The target was the RRM domain of human heterogeneous nuclear ribonucleoprotein M.

Target sequence: STVFVANLDYKVGWKKLKEVFSMAGVVVRADILEDKDGKSRGIGTVTFEQSIEAVQAISMFNGQLLFDRPMHVKMDER

Starting antibody Fv, with heavy (HC) and light (LC) chains each numbered sequentially: VH: QVQLVQSGAEVKKPGASVKVSCKASGYTSSLRFINWVRQAPGQGLEWMGEIIWQLDFAYYDEKFQGRVTMTRDTSISTAYMELSRLRSDDTAVYYCARSDLDDDEAFPYWGQGTTVTVSS VL: DIQMTQSPSFLSASVGDRVTITCRASQSIKTILAWYQQKPEKAPKRLIYKASTLQSGVPSRFSGSGSGTEFTLTISSLQPEDFATYYCQQLYENPYTFGQGTKLEIK

Modelled complex:
């Protein structure tokens, strides 16, 4: 029930990520992934309550602009 | 153990394309970044781009945008770099290098390199 | 793009010498810098990351320092196996640019 979001502007924090993705469902958790130095790589995760909501989020947001950057949204299949 | 094994040397003519493979073995629970770096004879290292393995999404240096494509095939644990419309100044050794999100920013794992010679 | 400028481009030294190689970034990269050693016909080998953290297995005669725009790699007592080309690389923002290299030769 988690999606990866890539190609994020470095100004995008977890709050903005949660705000945007809440349009697709109930967001349980949103995170911006950081390396060991705390640097953002422009990648985050959004966990939804239900897996259908994650599928909907991909449909709604993949390729859509956030701060003039098209988001790349894909199911976390790890 | 992380190991990177690259495809063999290639000789190409100007205008052709080359596709270099990099078999990237080793388990990780974090995001895997496969970077491509080239080195022309007697010259320094030049970063070309990276692919985020789990996302099948690549970032390219602007100077290669439009000529380079980085992909991967999860079923055989292999990343690819394809460079099109080759010129003589594309003659170089091409390296793949891997880092994981939980590793530090540097590239701790490198392939052995693939020599690409572009001559008329 | 962040430009990385190494100096010197060429250095001749004797076994036992202390050598210092510098790397300057065109804008602040904080401490997000690595140093590599490359011998002829071999892939680069990481020596130092995060400007000053020594890679496991690298001899303690290698050290790194710096932050912001100025960085140094120091070899405190040169050994025969240290004659190689050295590169810095910033990983602060893509493209992840390298310095032009410093060739260290035996005098």
């Amino acid at each position: 029930s988690t999606v990866f979001v890539a190609n994020l502007d470095y100004k995008v924090g977890w709050k903005k990520l949660k705000e945007v993705f809440s349009m697709a469902g109930v967001v349980v958790r949103a995170d911006i992934l950081e390396d060991k130095d705390g640097k953002s790589r422009g990648i985050g995760t959004v966990t939804f309550e239900q897996s259908i909501e994650a599928v909907q989020a991909i449909s709604m947001f993949n390729g859509q602009l956030l701060f003039d950057r098209p988001m790349h949204v894909k199911m976390d299949e790890r | 153990q992380v190991q990177l094994v690259q495809s063999g040397a290639e000789v190409k003519k100007p205008g052709a394309s080359v596709k270099v493979s990099c078999k990237a073995s080793g388990y990780t629970s974090s995001l895997r970044f496969i970077n491509w770096v080239r080195q022309a004879p007697g010259q320094g290292l030049e970063w070309m781009g990276e692919i985020i393995w789990q996302l099948d999404f690549a970032y390219y240096d602007e100077k290669f945008q439009g000529r380079v494509t980085m992909t991967r095939d999860t079923s055989i644990s292999t990343a690819y770099m394809e460079l099109s419309r080759l010129r003589s100044d594309d003659t170089a050794v091409y390296y793949c290098a891997r880092s994981d999100l939980d590793d530090d920013e540097a590239f701790p794992y490198w392939g052995q390199g693939t020599t690409v010679t572009v001559s008329s | 793009d962040i430009q990385m400028t190494q100096s010197p481009s060429f250095l001749s030294a004797s076994v036992g010498d202390r050598v210092t190689i510098t790397c300057r970034a065109s804008q602040s990269i904080k401490t997000i810098l690595a140093w590599y050693q490359q011998k002829p016909e071999k892939a680069p080998k990481r020596l130092i990351y995060k400007a000053s953290t020594l890679q496991s297995g690298v001899p303690s005669r290698f050290s790194g320092s710096g932050s912001g725009t100025e960085f140094t790699l120091t070899i405190s007592s040169l050994q025969p196996e240290d004659f190689a080309t050295y590169y810095c690389q910033q990983l602060y923002e893509n493209p992840y640019t390298f310095g032009q290299g410093t060739k260290l030769e035996i005098k």

All structures and outcomes here were predicted by computation, not measured in experiments.

## Variant 1: Both chains

HC F33E, F57Y and L101Y, one in each heavy-chain CDR, were combined with LC Y96D in CDR-L3. The starting design could not be placed reliably on the target, so its contacts were unknown. The variant came out behind the start in the prediction. Its placement was also uncertain, leaving no contacts to explain why.

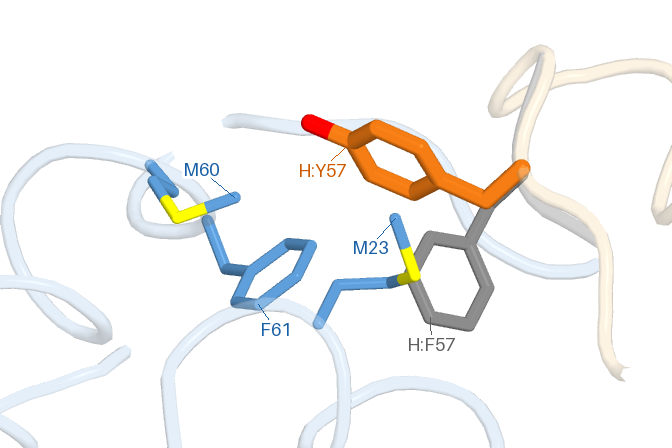
HC F57Y near target M23, M60 and F61, with the old binder overlaid on the new pose (old side chain gray, new one orange, target residues blue). Here and below, any dashes link polar atoms that lie close in one sampled model; the text counts only contacts that most of the models share.

## Variant 2: HC position 33

HC F33W enlarged a CDR-H1 aromatic ring whose partners were unknown. The prediction put this variant behind the start. Tryptophan may have been too bulky, though there was no dependable model of the complex to check.

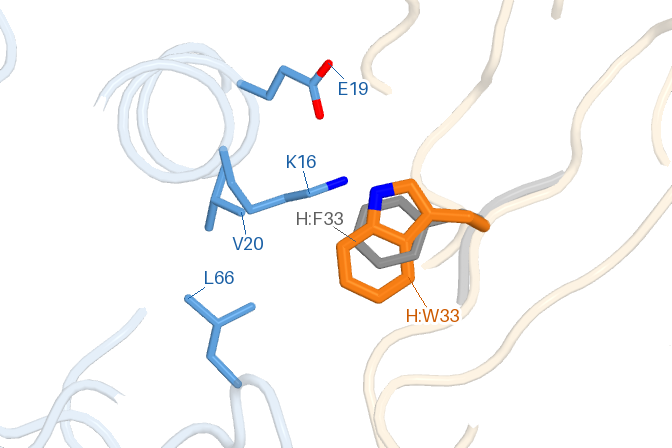
HC F33W near target K16, E19, V20 and L66, with the old binder overlaid.

## Variant 3: CDR-H2 and CDR-H3

HC E50Y, L55V and Y59H in CDR-H2 accompanied HC D102K in CDR-H3, all at positions without established contacts. This combination came out behind the start and had no clear binding mode. Removing one negative charge and reversing another might have mattered, but no mutation could be singled out.

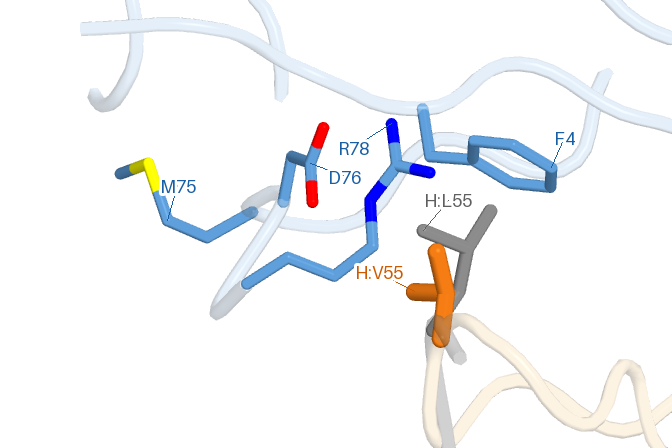
HC L55V near target F4, M75, D76 and R78, with the old binder overlaid.

## Variant 4: HC position 31

HC L31V shortened a CDR-H1 leucine whose contacts were unresolved. In the prediction, valine fell behind leucine. A loss of hydrophobic reach was plausible, but the complex remained too uncertain to show it.

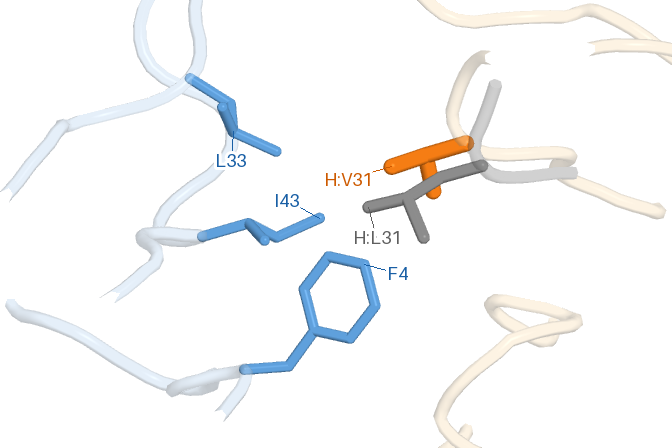
HC L31V beside target F4, L33 and I43.

## Variant 5: CDR-H1 and CDR-H2

HC F33D in CDR-H1 was joined by HC Q54Y, D56H and Y59N in CDR-H2. What the original residues touched was unknown. The variant finished behind the start, with no trustworthy placement to account for the result.

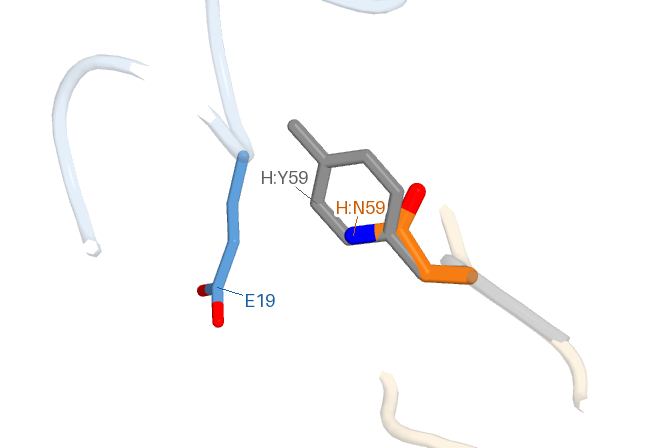
HC Y59N near target E19, with the old binder overlaid.

## Variant 6: HC position 57

HC F57Q exchanged a CDR-H2 ring, whose partners were undetermined, for a polar amide. Glutamine came out behind in the prediction. No contacts could be assigned, but the result hinted that a nonpolar or aromatic surface was useful here.

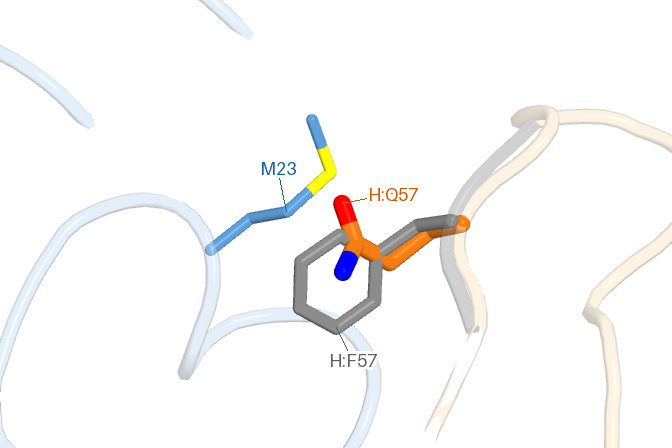
HC F57Q near target M23, with the old binder overlaid.

## Variant 7: HC position 101

HC L101Q put a polar side chain in place of a CDR-H3 leucine with no known partners. The prediction left the two about level, so the start remained the best design so far. The binding mode stayed unresolved and offered no explanation.

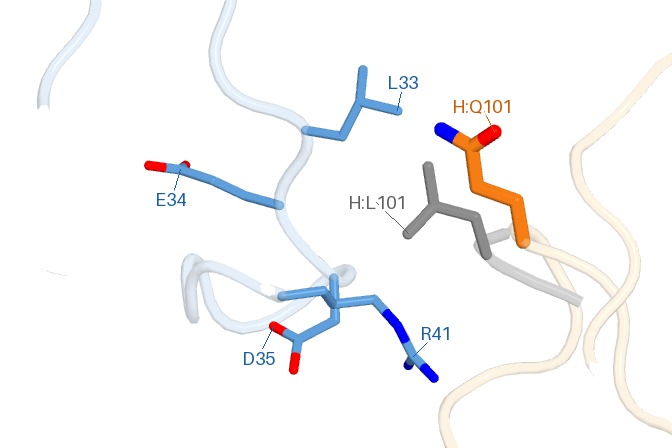
HC L101Q beside target L33, E34, D35 and R41.

## Variant 8: HC position 52

HC I52V trimmed one carbon from a CDR-H2 isoleucine whose contacts were unknown. The variant came out ahead in the prediction and became the best design so far.

The antibody now took a defined position, with HC V52 resting against I43 on a target strand. Valine kept the branched, hydrophobic character of isoleucine, and its smaller size may have let the loop settle against the sheet.

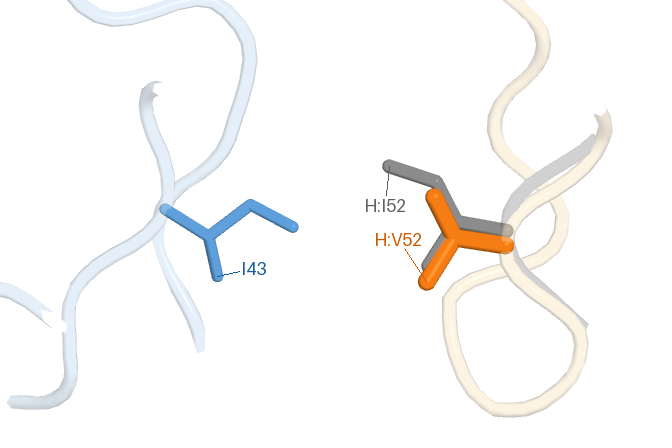
HC I52V beside target I43.

## Variant 9: HC position 55

HC L55I was made in CDR-H2 of the design carrying HC V52. The leucine had lain against target F4 and I43 and formed a backbone hydrogen bond to target H72. Isoleucine edged slightly ahead in the prediction and was carried forward.

It preserved those contacts and also reached target A6. Branching closer to the backbone probably fitted this hydrophobic patch a little better.

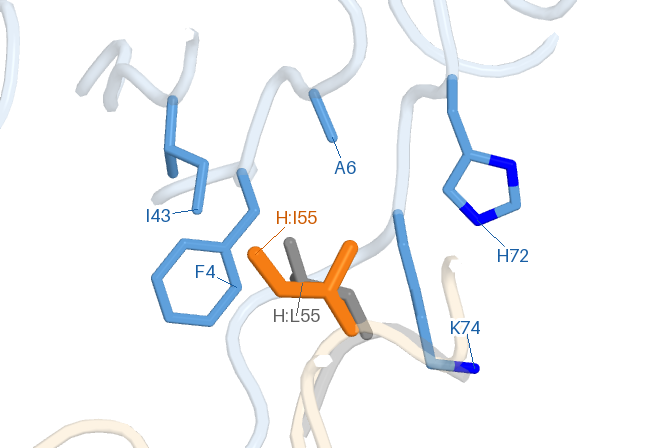
HC L55I beside target F4, A6, I43, H72 and K74.

## Variant 10: CDR-H2, CDR-H3 and CDR-L3

HC I55L and D100E were combined with LC Y92R and Y96W. HC I55 had covered target F4, A6 and I43, while HC D100 had no consistent partner. LC Y92 had leaned on target K39, and LC Y96 had hydrogen-bonded to target R41. The set came out behind the best design so far and was dropped.

The antibody could no longer be placed reliably. Besides undoing the small gain at HC 55, the mutations put positive charge near target K39 and removed the hydroxyl of LC Y96. Any of these could have contributed.

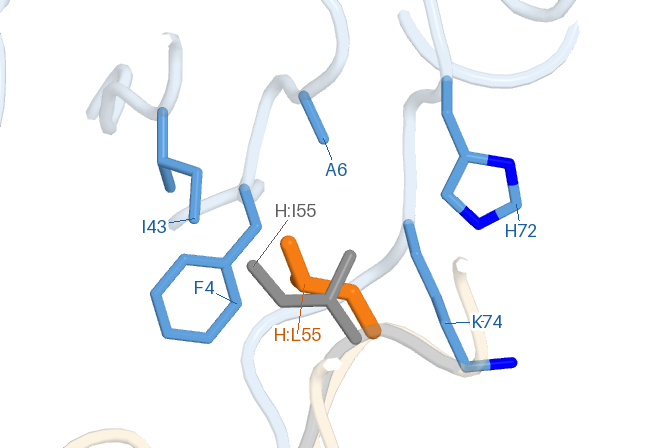
HC I55L beside target F4, A6, I43, H72 and K74.

## Variant 11: The HC loops and CDR-L1

This variant carried HC F33E, F57T and D102S with LC I32K. HC F33 had rested on target R41, HC F57 on target A6, N7 and H72, and LC I32 on target D37. HC D102 had made a backbone hydrogen bond to target K36. The prediction placed the variant far behind the best design so far.

No dependable binding mode remained. HC E33 and LC K32 might have been expected to pair with the opposite charges of target R41 and D37, but losing aromatic packing perhaps outweighed any such attraction. The individual effects could not be separated.

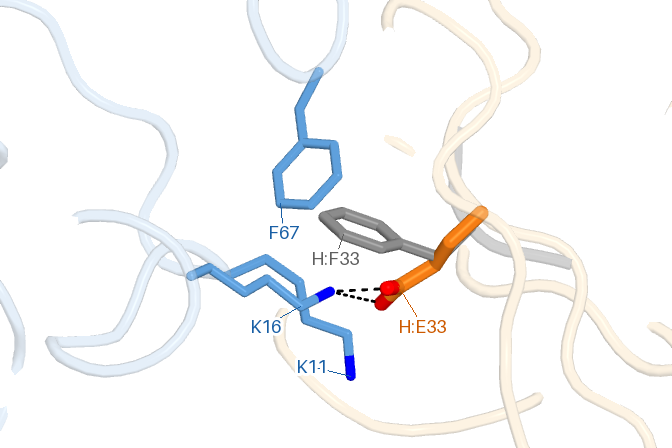
HC F33E near target K11, K16 and F67, with the old binder overlaid.

## Variant 12: CDR-H3, CDR-L1 and CDR-L3

HC E105S was combined with LC I32Y, L91D and Y92D. LC I32 had touched target D37 and LC Y92 target K39, whereas HC E105 and LC L91 had no lasting contacts. Coming out slightly ahead in the prediction, this variant became the best design so far.

LC Y32 now lay against target K39, and LC D91 formed a salt bridge and a backbone hydrogen bond with that lysine. LC D92 only grazed it, and HC S105 had no regular partner. Elsewhere, HC L101 gained contact with target E34, and LC K50 packed against target D37 and formed a salt bridge with it. Better charge matching along this target loop may explain the gain, which belonged to the set as a whole.

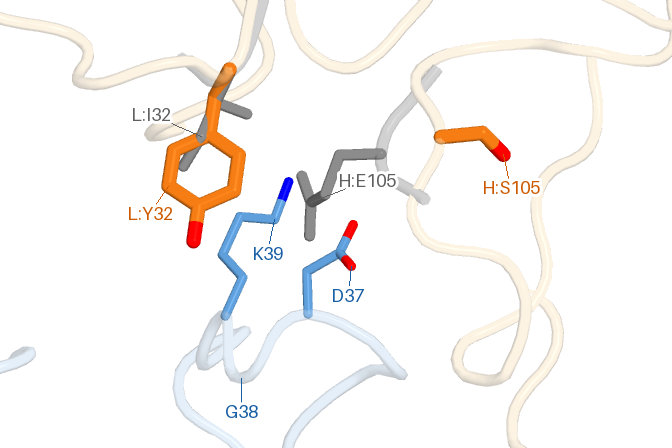
LC I32Y and HC E105S near target D37, G38 and K39, with the old binder overlaid.

## Variant 13: HC positions 28 and 103

HC T28S in CDR-H1 was paired with HC D103S in CDR-H3. The threonine had no persistent contact, and the aspartate had only brushed target K36. The pair came out ahead in the prediction, and both mutations were kept.

HC S28 still lacked a partner, and HC S103 still only brushed target K36, so the contacts did not explain the gain.

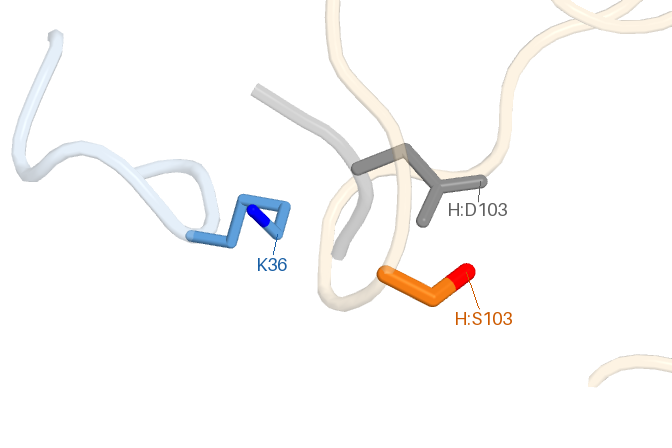
HC D103S beside target K36.

## Variant 14: HC position 103 and the LC loops

HC S103D accompanied LC Y32F, D92Y and N94R. LC Y32 had rested on target D37 and K39. HC S103 and LC D92 had made only glancing contact with target K36 and K39, respectively, and LC N94 had no stable partner. The variant came out about level with the best design so far and was not adopted.

LC F32 retained only target K39, while HC D103 and LC Y92 stayed marginal. LC R94 hydrogen-bonded to target Y10 and the backbone of target R41, but also brought its positive charge close to that arginine. HC D104 gained a salt bridge with target K36. The new bonds may have been offset by repulsion and lost packing.

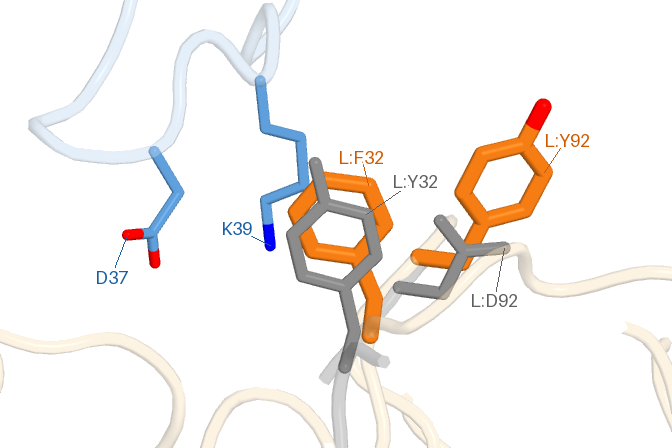
LC Y32F and D92Y beside target D37 and K39.

## Variant 15: LC position 91

LC D91Q removed a negative charge from CDR-L3. In the best design so far, the aspartate made a backbone hydrogen bond to target K39, without the earlier salt bridge. The prediction was roughly a tie, and the aspartate stayed.

LC Q91 scarcely reached target K39, but LC D92 took over the backbone bond. HC S29 gained a backbone hydrogen bond to target R78 and HC D56 met target K74, while HC Y59 lost its packing against target N7. These shifts may have balanced out, suggesting that the charge at LC 91 was dispensable.

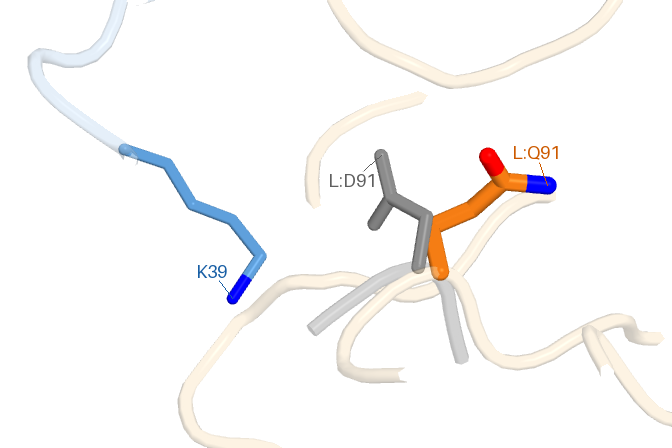
LC D91Q beside target K39.

## What the predictions favored

Variant 13 was the best overall and came out far ahead of the start, with moderate confidence in its predicted interface. It carried HC T28S, I52V, L55I, D103S and E105S, and LC I32Y, L91D and Y92D.

Final sequence: VH: QVQLVQSGAEVKKPGASVKVSCKASGYSSSLRFINWVRQAPGQGLEWMGEIVWQIDFAYYDEKFQGRVTMTRDTSISTAYMELSRLRSDDTAVYYCARSDLDSDSAFPYWGQGTTVTVSS VL: DIQMTQSPSFLSASVGDRVTITCRASQSIKTYLAWYQQKPEKAPKRLIYKASTLQSGVPSRFSGSGSGTEFTLTISSLQPEDFATYYCQQDDENPYTFGQGTKLEIK

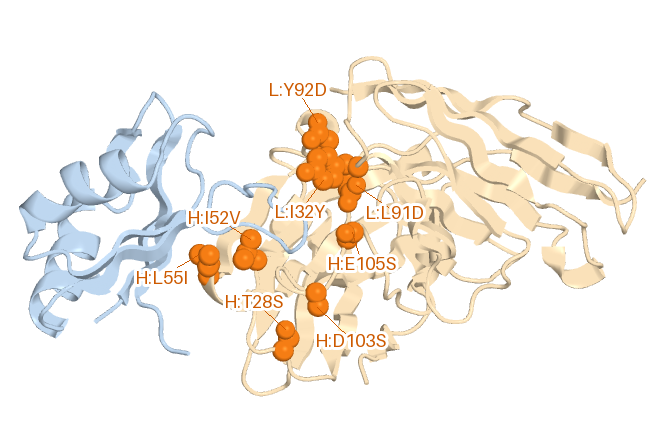
The final complex, with the target pale blue, the binder pale orange and side chains that differ from the start as orange spheres.

On the target's sheet, the predictions favored closely sized hydrophobic side chains. HC L31, V52 and I55 together covered the patch around target F4, A6 and I43. Leucine was preferred to valine at HC 31, valine to isoleucine at HC 52, and isoleucine slightly to leucine at HC 55. Phenylalanines completed this surface, with HC F33 against target R41 and I43, and HC F57 against target A6, N7 and H72.

On the target's loops, the favored design mixed packing with polar partners. Target R41 formed a salt bridge with HC E50 and a hydrogen bond with LC Y96, and target D37 did likewise with LC K50 and HC S105. LC Y32 lay against target D37 and K39, and HC Y59 bonded to the backbone of target N7. HC L101 ran along target L33 to D35 and bonded to target K36 backbone to backbone. Glutamine appeared tolerated at LC 91 and, in the starting design, at HC 101.

The predictions argued against tryptophan at HC 33 and glutamine at HC 57. Less directly, because those mutations came in groups, they also discouraged acidic residues at HC 33 and replacing HC E50 or LC Y96, the polar partners of target R41.